Antibody mutations at the interface with a bacterial LSM domain protein

The target is a bacterial LSM domain protein: MSKQLWNYLRSRVQVVTSDGKVIKGFVTDFIDEMDNDEQDEITILIDNPSPDEPTEISLFESEIISIKAIS

The starting antibody Fv, with VH and VL each numbered sequentially: VH: EVQLVQSGAEVKKPGASVKVSCKASGYTFTDHIMHWVRQAPGQGLEWIGWIFPKYGSTTYRRKFQGRVTMTADTSTSTVYMELSSLRSEDTAVYYCAREMEGTKPDFLDYWGQGTLVTVSS VL: DVQVTQSPSSLSASVGDRVTITCRSSQSIREKYLPWFLSWYLHKPGKAPQLLIYEASKLQSGVPDRFSGSGSGTDFTLTISSLQPEDFATYYCQQGFGKTNTFGQGTKVEIK

In silico complex, binder last:
Amino acid sequence: MSKQLWNYLRSRVQVVTSDGKVIKGFVTDFIDEMDNDEQDEITILIDNPSPDEPTEISLFESEIISIKAIS
Amino acid sequence: EVQLVQSGAEVKKPGASVKVSCKASGYTFTDHIMHWVRQAPGQGLEWIGWIFPKYGSTTYRRKFQGRVTMTADTSTSTVYMELSSLRSEDTAVYYCAREMEGTKPDFLDYWGQGTLVTVSS
Amino acid sequence: DVQVTQSPSSLSASVGDRVTITCRSSQSIREKYLPWFLSWYLHKPGKAPQLLIYEASKLQSGVPDRFSGSGSGTDFTLTISSLQPEDFATYYCQQGFGKTNTFGQGTKVEIK
């Protein structure tokens, strides 16, 4: 069931989160589950964030419904 | 063709700062991460960090954290690396290098010509 | 930070010799990722470094096929199958992983 999140490192992606949000951005970091004692995790630099939004977000694999590379 | 053209040699005193520029051409500047790498005399290559111009995002090697600042000017397709609190051991040739697209990270396919920074009293 | 050790530090060889340079990464826990982030560069004094091999074994465009890369786990090898006069240079491996990036200390290849 692993999404093999490390494959998206340094890729622009679209992610659907478990709470239904759609995020577009650039995957800048990947942390293996053994390194954070949790789950595989990615950090995404968010495209065009609103002033009241964070500029990046970190997501565990379980918080990701789908992920795909985009142009 | 892809070209990275760096600013000229600098001579600095200890405690000063230096700002090296790298002007890119021949590709979409904002699509590629730019790295900085240096080589001190008689030493090997040493990675300093990178900047992604599209996002303004930077990552610096821990030993340079607090002394290095990388910036980008998308209107001139130019990245800058500023190193402060210079010491004699910062004497080196400084290179900018472009990250290859379409592969895993950290592969540096095009390099600038290098900028010699000399720190002497 | 990832530690990367090259061997040998230097070597002397004749034109036509087969030359082998090794690179070992300290990050054994994450070894399944390491080949995907391993590259080799050639560097001559007064010139910019040149990418030879990326993803451990893929030959960069324009690089002669006498250069090859191999390895897995934490141990990687650059091979020059028949050394040419223009191959006198210092060779570096580079290991990326996550937010860190480290060059080996270099291997100087001298032509006898």

All structures and binding effects here are computed, and would need to be confirmed by experiment.

Mutant 1. In silico, combining VH S57V, VH E99W and VL Y33H should greatly lower affinity relative to the starting design, our first reference. In the reference, VH E99 forms a salt bridge with target R10, and VH S57 grazes target L45. VL Y33 lies against target W6, F30 and D32, hydrogen bonding to the last. The mutant has no reliable pose. Losing the charge pair or the tyrosine could be costly, but the effects cannot be separated.

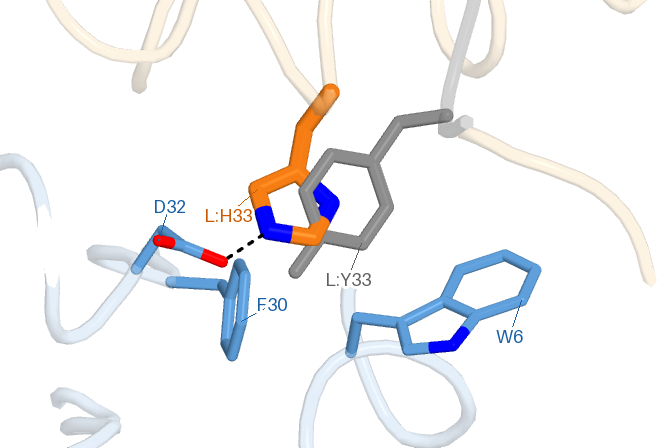
VL Y33H beside target W6, F30 and D32, with the old side chain in gray, the new one in orange and target residues in blue. In every panel, a dashed line is a polar contact in that particular model; only those that persist from model to model count as bonds in the text.

Mutant 2. Grafting VH Y55F onto the reference is predicted to loosen its grip. This CDR-H2 tyrosine rests on target F26 and L45 and hydrogen bonds to target D47. Phenylalanine keeps the ring but lacks the hydroxyl, which suggests that the hydrogen bond matters, although the mutant's placement is uncertain.

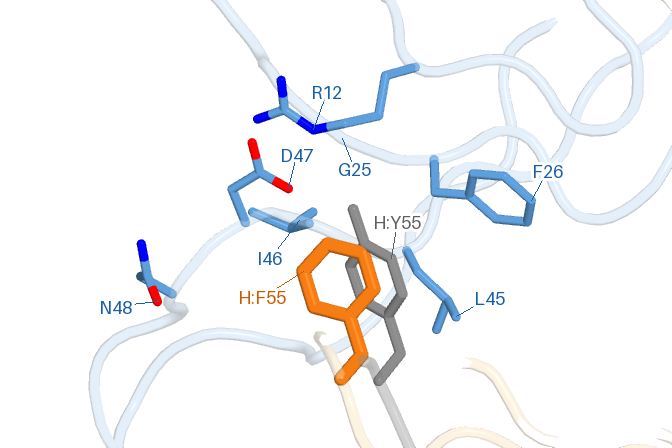
VH Y55F with target F26, L45 and D47.

Mutant 3. The VH Y55N mutation severely compromises predicted affinity. Asparagine can form hydrogen bonds, but it is probably too short to reach target D47 or cover target F26 and L45 as tyrosine does. No dependable complex is available to check this.

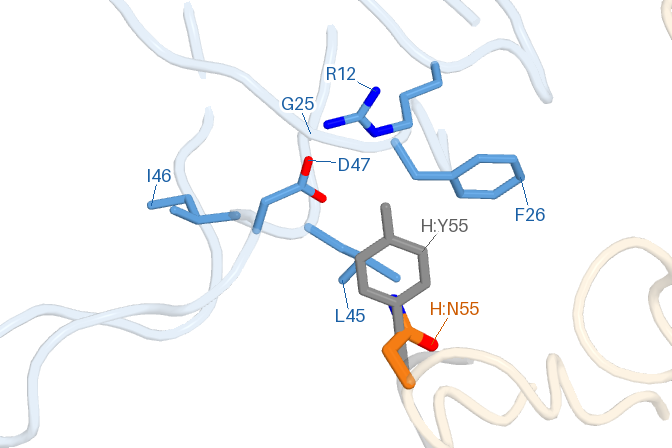
VH Y55N laid onto the reference pose, near target F26, L45 and D47.

Mutant 4. With VH K104N, VH P105E and VL Y33E, the binder is expected to grip the target far worse. In the reference CDR-H3, VH K104 leans on target W6, and VH P105 on target L9 and R10. The new contacts are unresolved. A glutamate at VL 33 would replace an aromatic ring with a negative charge near target D32, one plausible problem among several.

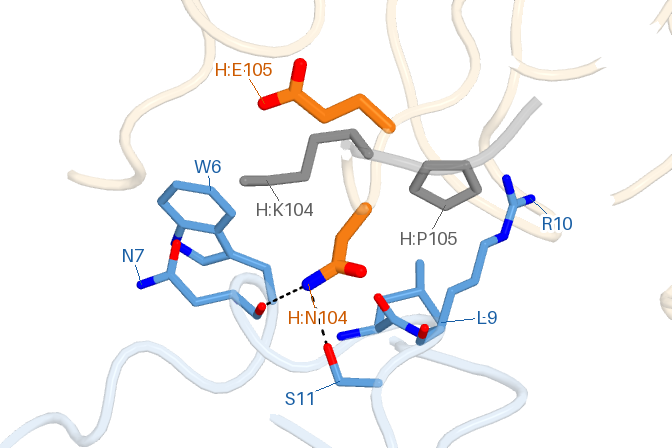
VH K104N and P105E with target W6, N7, L9 and R10.

Mutant 5. VH Y55L is computed to give what is probably a much worse binder, with no trustworthy pose. Leucine is hydrophobic, yet lacks both the flat ring and the hydroxyl. Since phenylalanine loses less than leucine or asparagine, the patch around target F26 appears to favor an aromatic partner at this position.

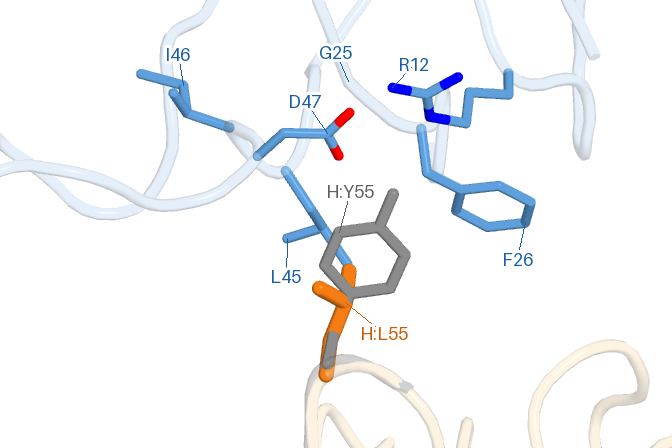
VH Y55L laid onto the reference pose, near target F26, L45 and D47.

Mutant 6. Together, VH W50Y, VL R30S and VL W36G seem to diminish modelled affinity sharply. In the reference, VH W50 sits against target R10, VL R30 pairs with target D35, and the framework residue VL W36 meets target W6. All three side chains shrink, so lost contact is a likely cause, but the mutant cannot be placed with confidence.

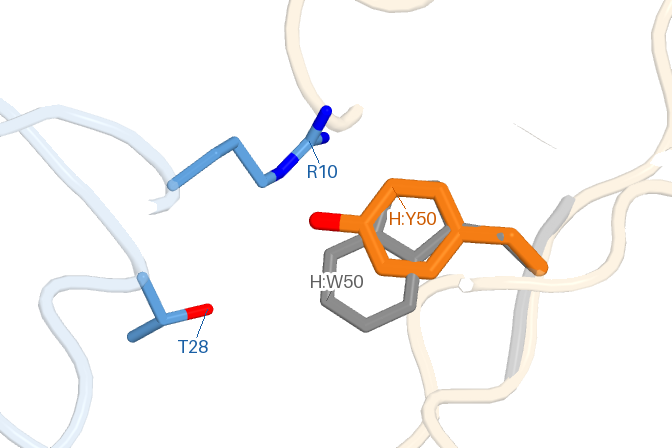
VH W50Y laid onto the reference pose, near target R10 and T28.

Mutant 7. In silico, VH W50E should lower affinity greatly. An acid near target R10 might look attractive, but that arginine already pairs with VH E99 and D106. The broad tryptophan face in CDR-H2 may be worth more than another charge, or may support the surrounding loops. The model is too uncertain to decide.

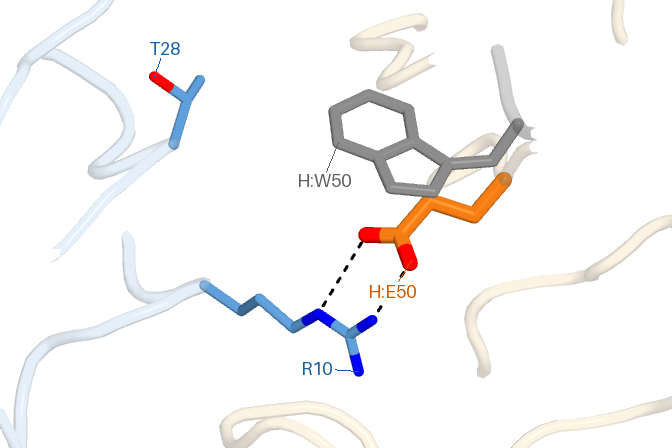
VH W50E with target R10 and T28.

Mutant 8. Grafting VL R30L, Y33A and G98A onto the reference loosens its predicted grip drastically. CDR-L1 gives up both the charge that pairs with target D35 and the ring that spans target W6, F30 and D32. VL G98, in CDR-L3, only brushes target R10 and D29 in the reference. The CDR-L1 losses are the more obvious suspects, though no reliable pose supports this.

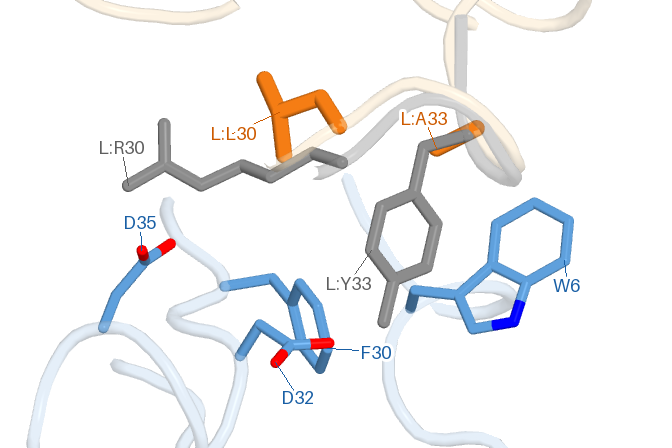
VL Y33A and R30L laid onto the reference pose, near target W6, F30, D32 and D35.

Mutant 9. The VL G98P mutation is expected to spare affinity. Glycine's faint contacts with target R10 and D29 give way to an equally faint one between proline and target L9. Neither residue seems to contribute much, and the reference keeps glycine.

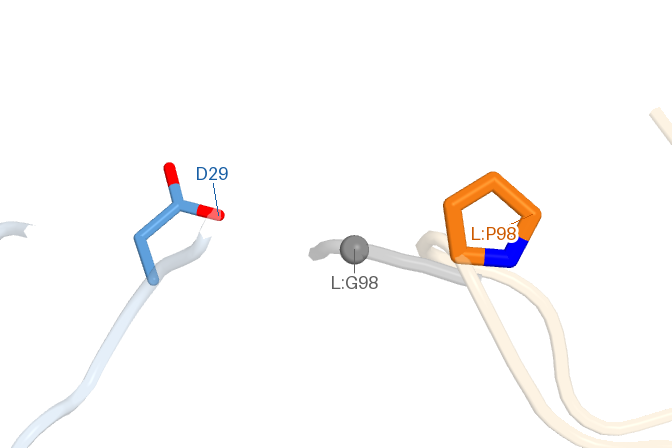
VL G98P with target D29.

Mutant 10. With VL F97E, the binder is predicted to grip the target about the same. Neither side chain makes a steady contact here. Nearby, VL R30 switches its salt bridge from target D35 to D32, against which it also packs, while VH K104 loses target W6. These shifts may roughly cancel, and the mutation is not kept.

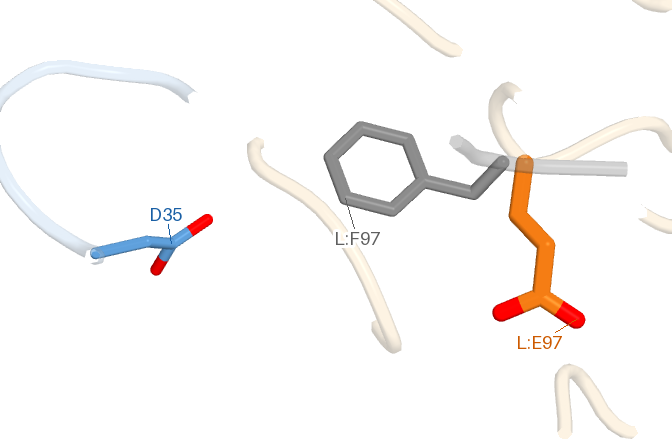
VL F97E with target D35.

Mutant 11. VL W36D probably makes a much worse binder, according to the calculation. Aspartate is small and charged, a poor substitute for the large ring lying against target W6. No convincing pose emerges, so lost aromatic packing remains an inference.

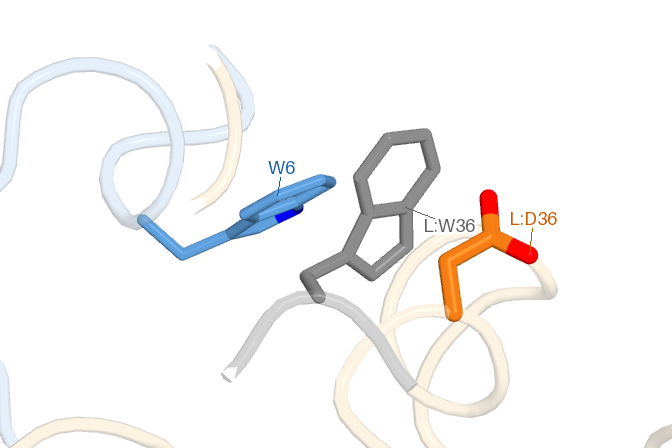
VL W36D with target W6.

Mutant 12. The combination of VH F52L, VH K54Q and VL W36Y seems to enhance predicted affinity greatly. VH L52 still packs against target F26, and VL Y36 against target W6. VH K54 holds a positive charge close to target R12 in the starting design, whereas the neutral glutamine makes no steady contact. Relief of that repulsion may help, but this mutant alone cannot apportion the credit. All three mutations carry forward in the new reference.

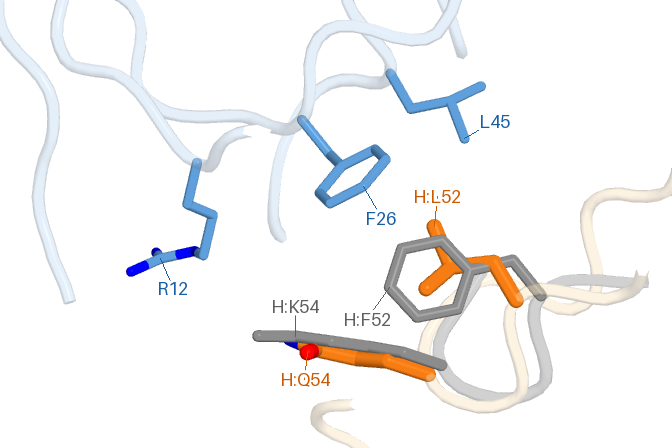
VH F52L and K54Q with target R12, F26 and L45.

Mutant 13. In silico, VH P105G should raise affinity. Proline packs against target L9 and R10, while glycine merely skims R10. The gains appear elsewhere: VH I33 now meets target R10, VH S57 meets target L45, and VH K104 meets target N7. A more flexible CDR-H3 may let the surrounding residues settle closer. This mutant becomes the reference.

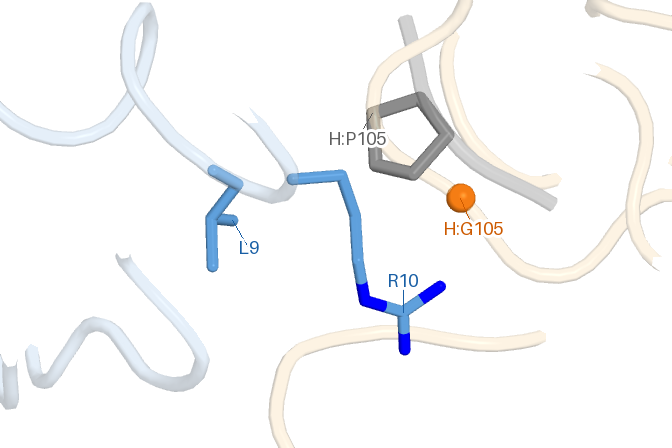
VH P105G with target L9 and R10.

Mutant 14. Grafting VH Y55W, VH S57A and VL Y33T onto the reference is predicted to loosen its grip severely. Both hydrogen-bonding tyrosines are replaced, along with the serine touching target L45. Tryptophan is aromatic but bulkier and has no hydroxyl, and threonine is much shorter than tyrosine. The pose is uncertain, and any of the three could contribute.

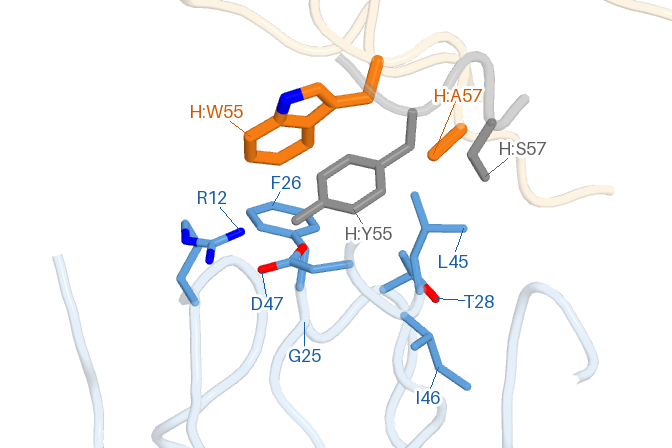
VH Y55W and S57A with target F26, L45 and D47.

Mutant 15. The VH L52T, VL Y33L and VL G98K mutations heavily compromise computed affinity. Threonine offers target F26 less hydrophobic surface, leucine cannot hydrogen bond to target D32, and lysine adds bulk and positive charge near target R10. Without a dependable pose, these remain candidate explanations.

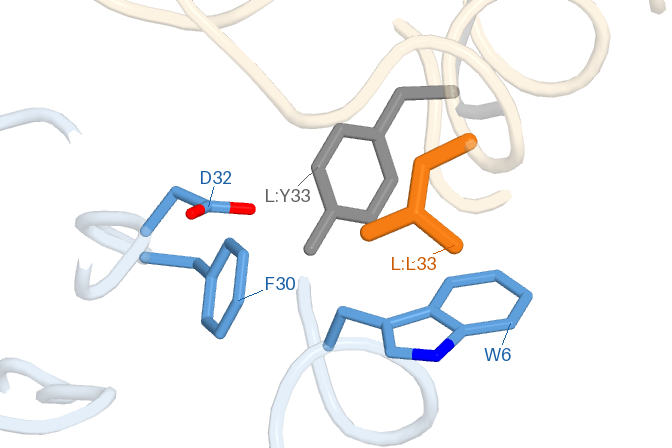
VL Y33L with target W6, F30 and D32.

Mutant 16. With VH L52F, which restores the starting residue, the binder is expected to grip the target worse. Both side chains contact target F26, so that contact alone does not explain the difference. Elsewhere, VH K104 gains target L9 and VL F97 loses target F30, hinting that the larger ring shifts the fit. Leucine stays, and it probably accounts for part of the gain in mutant 12.

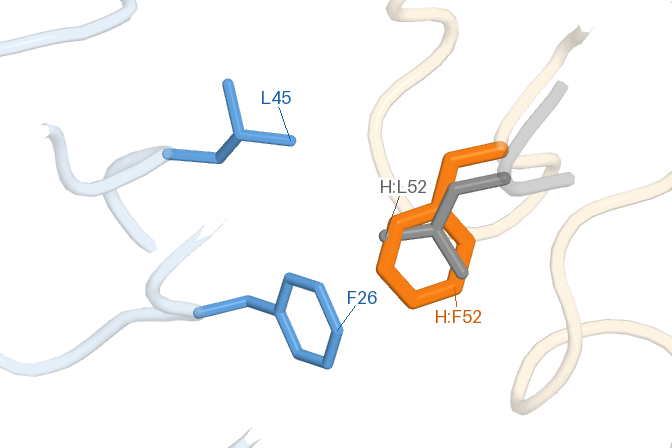
VH L52F with target F26 and L45.

Mutant 17. VL Y36W, also a reversion, is modelled as a probably neutral change. Either ring lies against target W6, so this position seems to accept both aromatics and likely adds little to the gain in mutant 12. The reference keeps tyrosine.

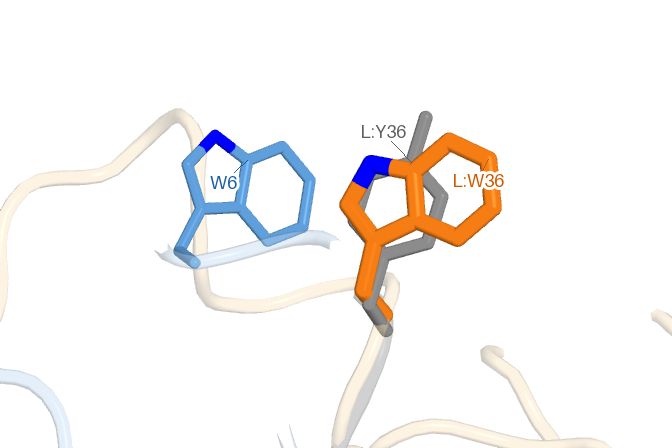
VL Y36W with target W6.

The best design overall is mutant 13, carrying VH F52L, K54Q and P105G together with VL W36Y. It is predicted to bind far better than the starting design, and confidence in its modelled interface is moderate.

Its sequence is: VH: EVQLVQSGAEVKKPGASVKVSCKASGYTFTDHIMHWVRQAPGQGLEWIGWILPQYGSTTYRRKFQGRVTMTADTSTSTVYMELSSLRSEDTAVYYCAREMEGTKGDFLDYWGQGTLVTVSS VL: DVQVTQSPSSLSASVGDRVTITCRSSQSIREKYLPYFLSWYLHKPGKAPQLLIYEASKLQSGVPDRFSGSGSGTDFTLTISSLQPEDFATYYCQQGFGKTNTFGQGTKVEIK

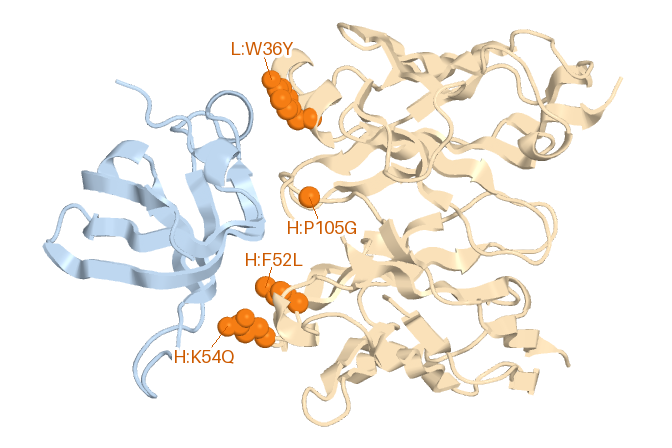
The final complex, with the target in pale blue, the binder in pale orange and the side chains that differ from the start as orange spheres.

Against this target, the predictions favor two tyrosines that combine packing with a hydrogen bond. VH Y55 covers target F26 and L45 and bonds to target D47, and each single replacement tried lowers predicted affinity. VL Y33 covers target W6 and F30 and bonds to target D32. Every mutant lacking it fares badly, although all of them carry other mutations too.

Around these, the predictions favor leucine over phenylalanine at VH 52, glycine over proline at VH 105, and tyrosine or tryptophan at VL 36 against target W6. Charges in the final model are complementary: VH E99 and D106 pair with target R10, and VL R30 with target D32. A neutral residue at VH 54, near target R12, fits the same logic but is never tested alone.

The changes to avoid are those that trade an interface aromatic for a small or acidic side chain, most clearly at VH 50, VH 55 and VL 36, even where an opposite charge lies nearby on the target.